The target is a bacterial toxin of the RelE/ParE family, from a type II toxin-antitoxin system, and the binder is a nanobody. Every structure and binding effect described here comes from computer modelling, and none has been measured.

Target sequence: MRILDAMYELRFDKNAENVYKKVEVNLVRRLNRCFEHLRENLYSHPNLKRLSGTLSGLYRCRVGDWRVIYEVVESEQVVNILQIVHRGSAYR

Starting nanobody: QVQLQESGGGLVQPGGSLRLSCAASGSISQILKYGWYRQPPGKQREWVATISISGTTDYADSVKGRFAISRDNAKNTVYLQMNDLKPEDTAVYYCNAVTIRGESWGQGTQVTVSS

Predicted structure:
């Protein structure tokens, strides 16, 4: 999925896109607000966490019990959405 | 769990090339990025290169322009193309895979660059 006409272009990994298509509508609305914020004001998102250690170079946006894992490619002004995972399944 | 197996190491002359492979199996859908690390004789393991599942790459300064990391999604395999090899590149090379829960390591493959 490619979203145009914003400050950052969002691109979705196939697995993240598949999760997005399957989740309930209330979560879709909250995810869309997260994605809109990433496009417009990437570094001041209140639920954003820059990951460290082995996950260095990646970011997490918290949406309730879900996490959006992404990376930022500044040279292309692209945000790659890598995973959308439920907090419980991420610990398995 | 993710299991990783490296291959492709060996003995090579300075200026030569090798291609390392890292085959991934198990819970591969959970992987966010892959990396190559190396441990020179008598030294600590050091980072060499990473590739995210979207294809974004990064390299240590000491290997930029000489090494290239790549990925074949169909084969769940990550490669390290090593060109213009130098004696300083002699090390055991390890593949790693990172998920949100942690990382998995392969057993390593020896690369020896002898003058």

Residues are numbered sequentially along each chain, without an antibody numbering scheme. The starting design meets the target with all three CDR loops. In CDR1, L32 rests against target L58, I69, L82 and Q83, K33 hydrogen-bonds to the backbone of target T54 and S56, and the backbones of S29 and Q30 bond to target Q83.

In CDR2, S52, S54 and T56 all hydrogen-bond to target E71, S54 also engages target N80, and I53 lies against target D13 and L82. In CDR3, V98, I100, R101 and E103 between them touch target T54, L55, I69, A90 and R92.

Each variant carries one mutation in the binder and is compared with the template, the best design up to that point.

What is the effect of S54G, in CDR2, on binding to the target?

Prediction: Strongly positive. The serine packs against target N80 and hydrogen-bonds to both it and target E71, whereas glycine makes do with a backbone bond to N80. Lost contacts do not explain a gain, but glycine may let the loop turn with less strain. This variant becomes the template.

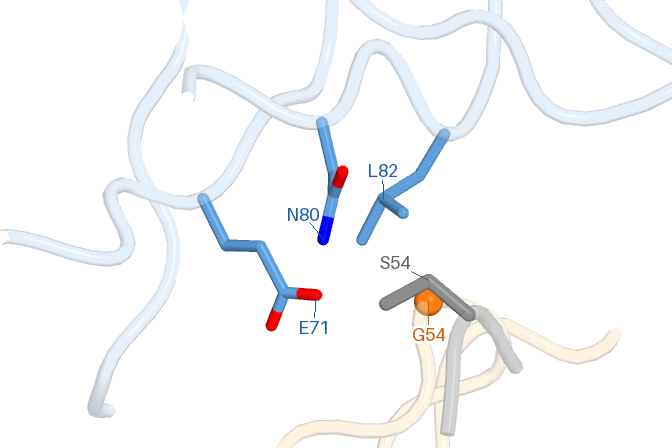
S54G near target E71, N80 and L82, with the old side chain in gray, the new residue in orange and the target's residues in blue. These views use one predicted model apiece and draw its polar contacts as dashes; the text counts only contacts that most of the models share.

Suppose T99S were introduced into CDR3. What would happen to binding?

Prediction: Probably little change. Threonine and serine both just graze target L55, so the missing methyl group seems to contribute little. The bond from binder G54 to target N80 also drops out, at no apparent cost. The template keeps T99.

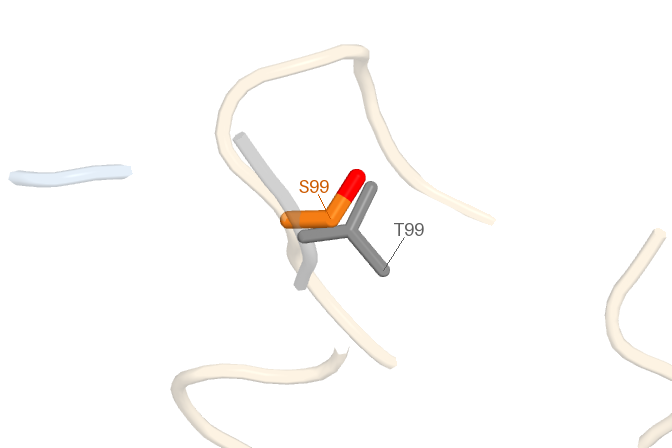
T99S, with no target residue close enough to be drawn.

Does K33H, in CDR1, improve or worsen binding?

Prediction: It worsens it greatly. Lysine lies along target L55 and hydrogen-bonds to the backbone of target T54 and S56. With histidine, the model finds no reliable placement for the binder. A shorter, mostly uncharged ring probably cannot replace lysine's long reach and charged tip. K33 stays.

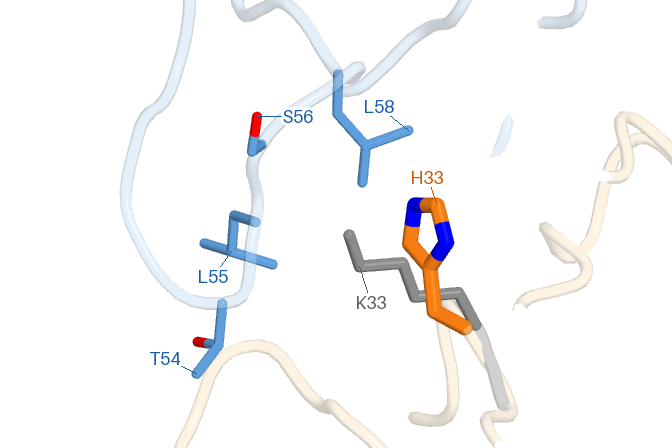
K33H laid onto the template's pose, beside target T54, L55, S56 and L58.

If we swap in Q30G, in CDR1, does the binder hold onto the target any differently?

Prediction: Not really. Glycine gives up glutamine's packing against target Y91, and binder G54 loses its bond to target N80. The hydrogen bond from position 30 to target Q83 survives, since it uses the binder's backbone. The side chain looks dispensable, but with no gain the template keeps Q30.

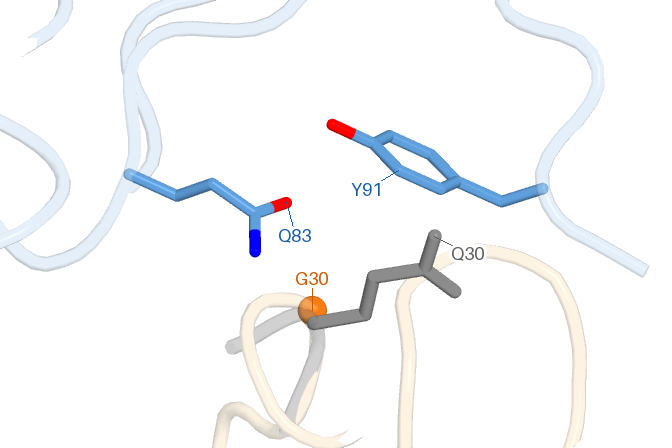
Q30G beside target Q83 and Y91.

What is the effect of Q30E at the same position?

Prediction: Neutral. Glutamate also keeps the backbone bond to target Q83 and loses the contact with target Y91, while binder I100 picks up packing against target A90. Together with the glycine result, this suggests that position 30 contributes mainly through its backbone. The template is unchanged.

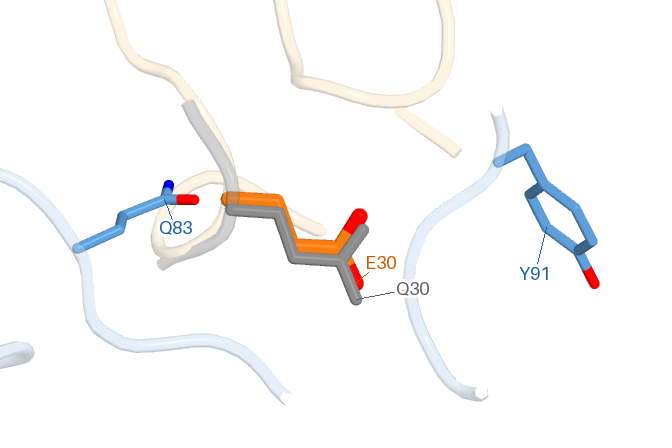
Q30E beside target Q83 and Y91.

Suppose CDR3 carried I100L. How would binding respond?

Prediction: It would likely improve. In the current template, isoleucine only brushes target L55 and I69. Leucine settles against I69, and the neighbouring binder R101 gains contact with target A90. The two isomers are similarly hydrophobic, so shape is the likely reason: leucine branches farther from the backbone and may fit this nonpolar surface better. I100L joins the template.

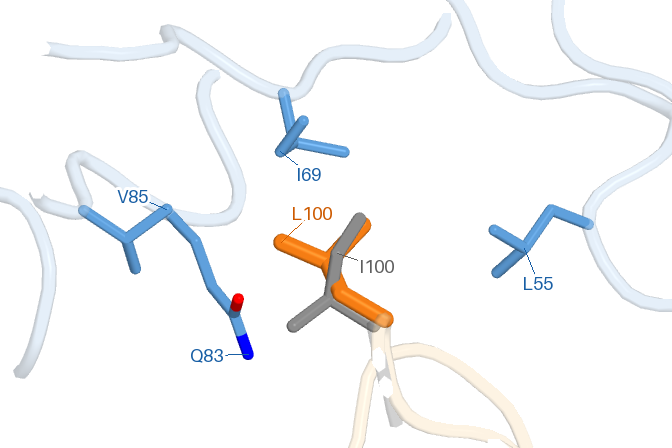
I100L among target L55, I69, Q83 and V85.

Can you tell whether R101Y, also in CDR3, improves or worsens binding?

Prediction: Neither; it looks neutral. Arginine and tyrosine both lie against target A90. Trading a positive charge for an aromatic ring leaves that contact intact, which suggests that the charge is not needed here. R101 remains.

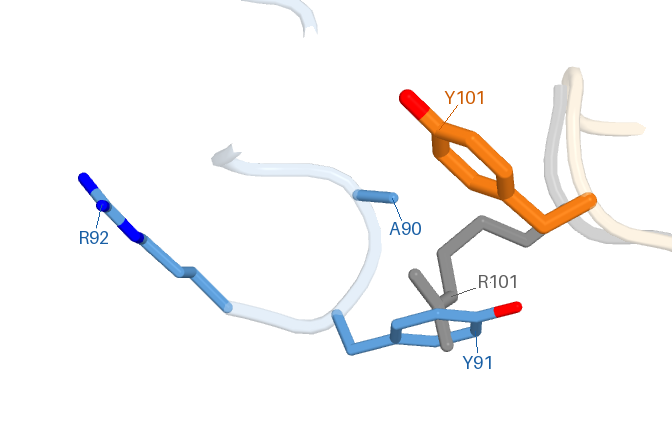
R101Y near target A90, Y91 and R92.

With T56V in CDR2, does the binder hold on any differently?

Prediction: Yes, it holds on better. Threonine hydrogen-bonds to target E71, while valine, similar in shape but with a methyl in place of the hydroxyl, packs against that residue instead. Binder S52 still gives E71 a polar partner, so nonpolar contact may be worth more here than another hydrogen bond. T56V is carried forward alongside S54G and I100L.

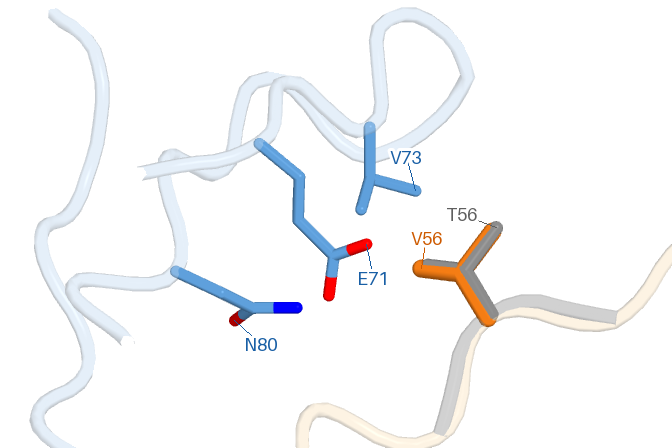
T56V near target E71, V73 and N80.

What is the effect of S52K, in CDR2, on binding?

Prediction: Strongly negative. Serine hydrogen-bonds to target E71, and the lysine variant has no dependable modelled pose. Lysine might seem a natural partner for glutamate, but it is probably too long for a space that a small hydroxyl side chain already bridges. S52 stays.

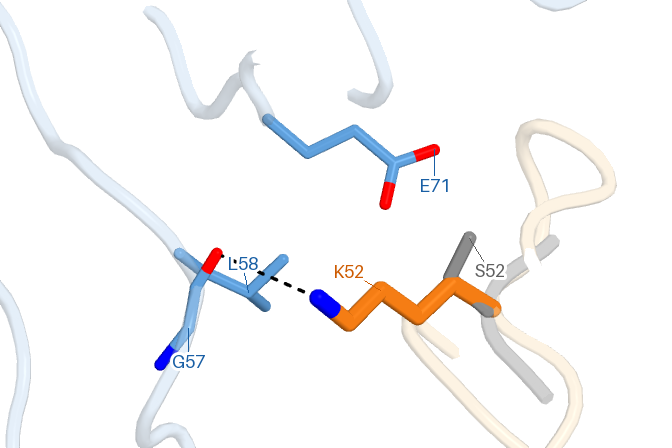
S52K near target G57, L58 and E71.

Suppose T99N were made in CDR3. What would happen to binding?

Prediction: Probably very little. Like threonine and serine, asparagine hardly reaches target L55. Binder L32 gains some packing against L55, without a clear benefit. Position 99 appears indifferent among these small polar residues, and the template keeps threonine.

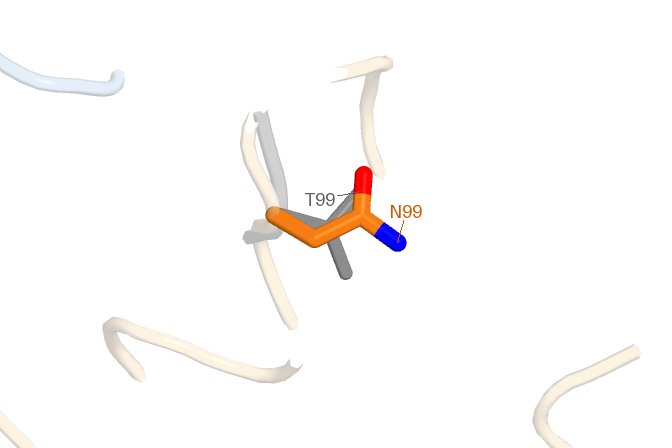
T99N, with no target residue near enough to be shown.

Does L32K, in CDR1, help or harm binding?

Prediction: It harms it badly. Leucine nestles among target L58, I69, L82 and Q83, a largely hydrophobic patch. With lysine, the model cannot settle on how the binder sits. Burying a charge among those nonpolar side chains would be costly, which is a plausible cause. L32 is retained.

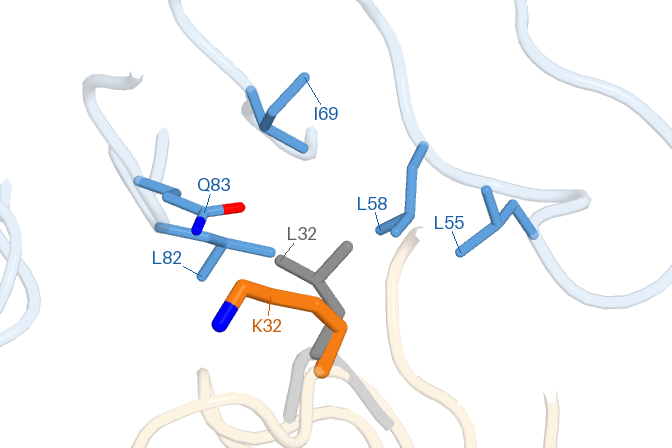
L32K among target L55, L58, I69, L82 and Q83.

If we swap in R101A, does the binder's grip change?

Prediction: Not really; it is much as before. In this template, arginine hydrogen-bonds to the backbone of target S89. Alanine makes no lasting contact with the target, while binder S29 gains a backbone bond to target Q83. The arginine's bond seems to be either minor or easily offset. The template stays as it is.

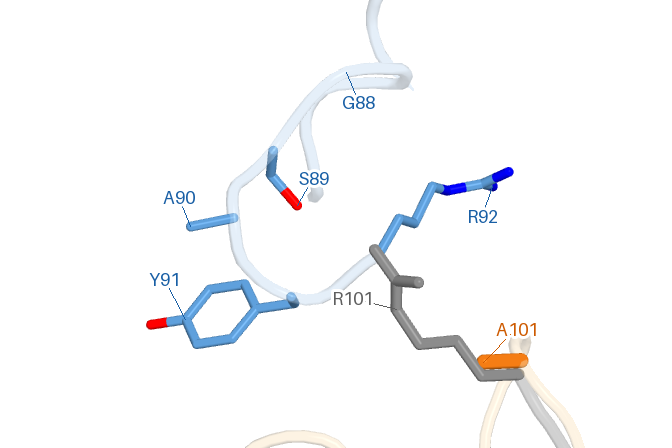
R101A beside the target stretch from G88 to R92.

What effect does L32M, in CDR1, have on binding?

Prediction: A strongly negative one. Methionine touches the same target residues as leucine: L58, I69, L82 and Q83. Around it, binder Q30 loses its backbone bond to Q83, binder K33 loses its packing against L58, and binder S29 gains backbone bonds to target N15 and Q83.

These exchanges do not clearly account for so large a predicted loss. They hint that CDR1 shifts, and that the patch needs leucine's branched shape as well as its hydrophobicity. L32 stays.

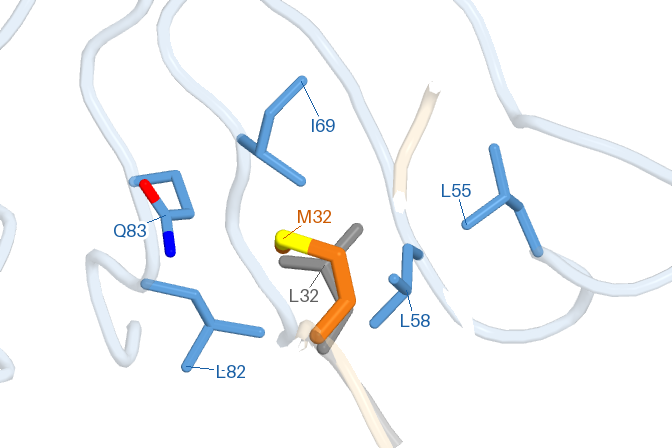
L32M among target L55, L58, I69, L82 and Q83.

Suppose K33F were introduced into CDR1. How would binding fare?

Prediction: It would probably weaken sharply. Lysine bonds to the backbone of target T54 and S56 and, in this template, leans on target L58. The phenylalanine variant cannot be placed with confidence. Its ring offers nonpolar surface but no hydrogen-bond donor, so, as with histidine, the likely problem is the loss of lysine's far-reaching amino group. K33 is kept.

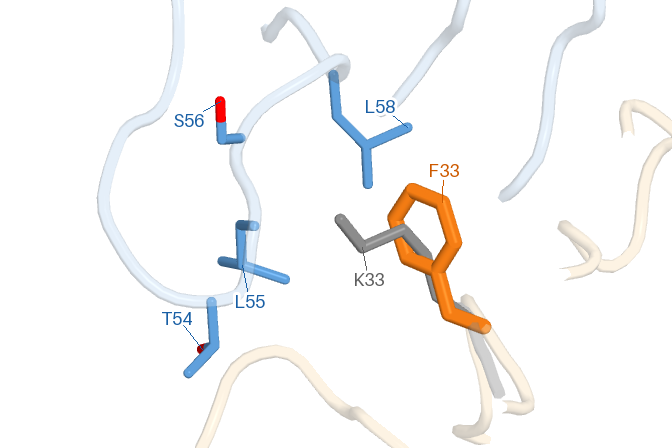
K33F beside target T54, L55, S56 and L58.

Does S29T, in CDR1, improve or worsen binding?

Prediction: Neither. Serine only skims target N15 and Q83 in this template, and the slightly larger threonine packs against N15. The added contact seems too modest to matter in the model, and S29 remains.

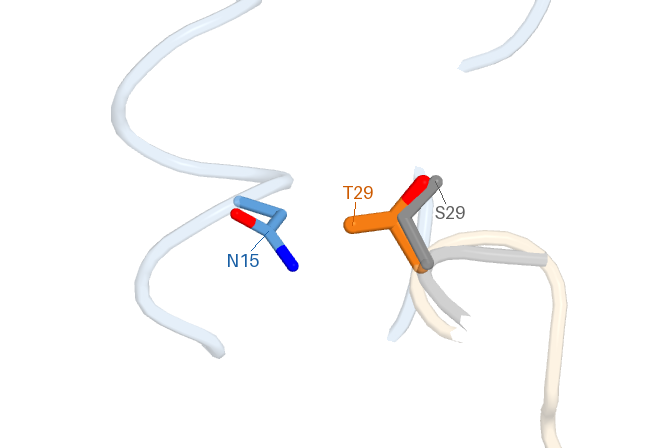
S29T next to target N15.

If we swap in L32H, does the binder hold on any differently?

Prediction: Yes, its hold is far weaker. No reliable pose emerges once histidine replaces the leucine that sits against target L58, I69, L82 and Q83. A flat, polar ring presumably suits neither the shape nor the chemistry of this patch. As with lysine and methionine, the template keeps leucine.

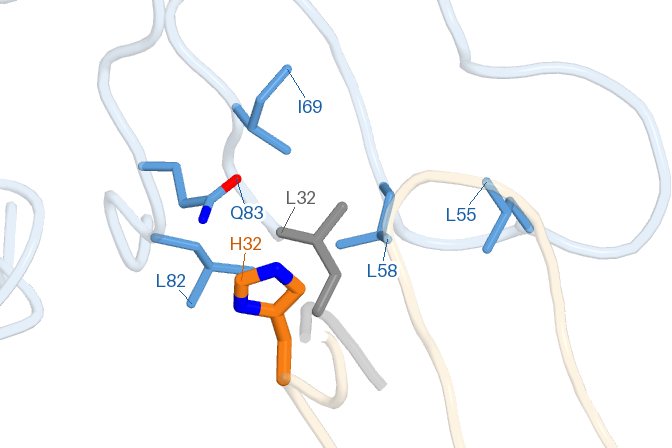
L32H among target L55, L58, I69, L82 and Q83.

What is the effect of G55I, in CDR2?

Prediction: Negative. Glycine lies just within reach of target E71. Isoleucine forms no stable contact with the target, and binder K33 loses its packing against target L58. The direct contacts explain little, but a bulky, branched residue may disturb a turn that relies on glycine's flexibility. G55 stays.

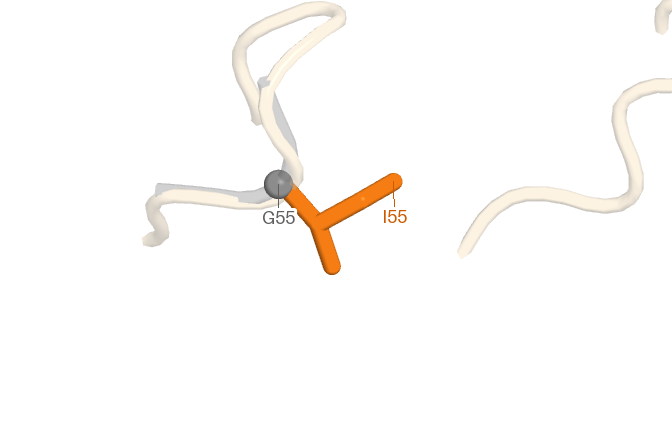
G55I, with no target residue close enough to appear.

Suppose CDR3 carried R101K. What would happen to binding?

Prediction: Probably little change. Arginine's hydrogen bond to the backbone of target S89 gives way to one from lysine to the backbone of target R92, along with packing against that residue. Since tyrosine and alanine fare much the same, no particular contact from position 101 seems essential. The template keeps arginine.

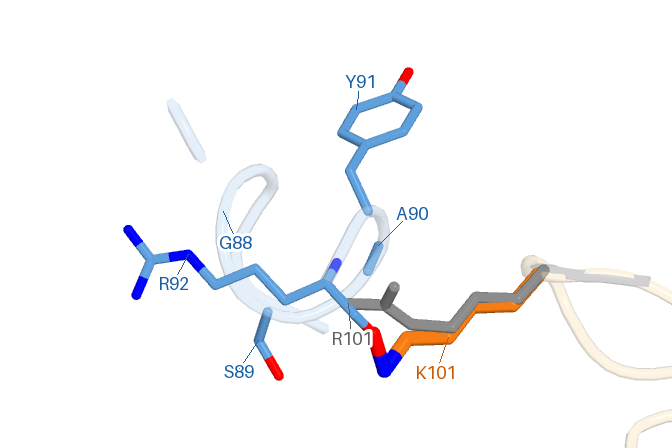
R101K beside the target stretch from G88 to R92.

Now that the template includes I100L and T56V, does K33H improve or worsen binding?

Prediction: It again worsens it greatly. Lysine bonds to the backbone of target T54 and S56 and packs against target L58, whereas histidine leaves the binder's position uncertain. The predicted gains in CDR2 and CDR3 do not appear to make up for losing this lysine. K33 stays.

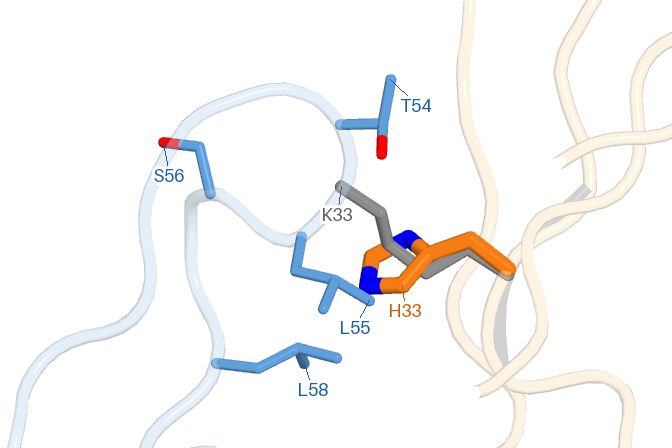
K33H laid onto the current template's pose, beside target T54, L55, S56 and L58.

The best design overall combines S54G, T56V and I100L. It is predicted to bind far better than the starting nanobody, and its interface is modelled with confidence.

Final nanobody: QVQLQESGGGLVQPGGSLRLSCAASGSISQILKYGWYRQPPGKQREWVATISIGGVTDYADSVKGRFAISRDNAKNTVYLQMNDLKPEDTAVYYCNAVTLRGESWGQGTQVTVSS

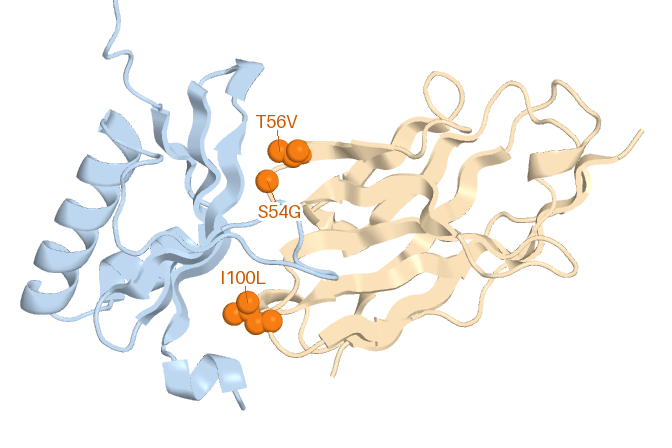
The whole final complex, with the target in pale blue, the binder in pale orange and the side chains that differ from the start as orange spheres.

For this target, the predictions favor a binder anchored by two neighbouring CDR1 residues. Position 32 needs leucine's branched, nonpolar shape against target L58, I69, L82 and Q83, and position 33 needs lysine's reach to the backbone of target T54 and S56.

In CDR2, they favor a small hydrogen-bonding serine at 52 and a nonpolar valine at 56, both facing target E71, with glycines at 54 and 55. In CDR3, they favor leucine at 100 against target I69. Binder I53 and V98 also pack against the target, though neither is tested by mutation. Positions 29, 30, 99 and 101 tolerate the substitutions tried but gain nothing from them.

The changes the predictions warn against are charged, aromatic or even unbranched hydrophobic replacements at 32, rings at 33, a long side chain at 52 and bulk at 55.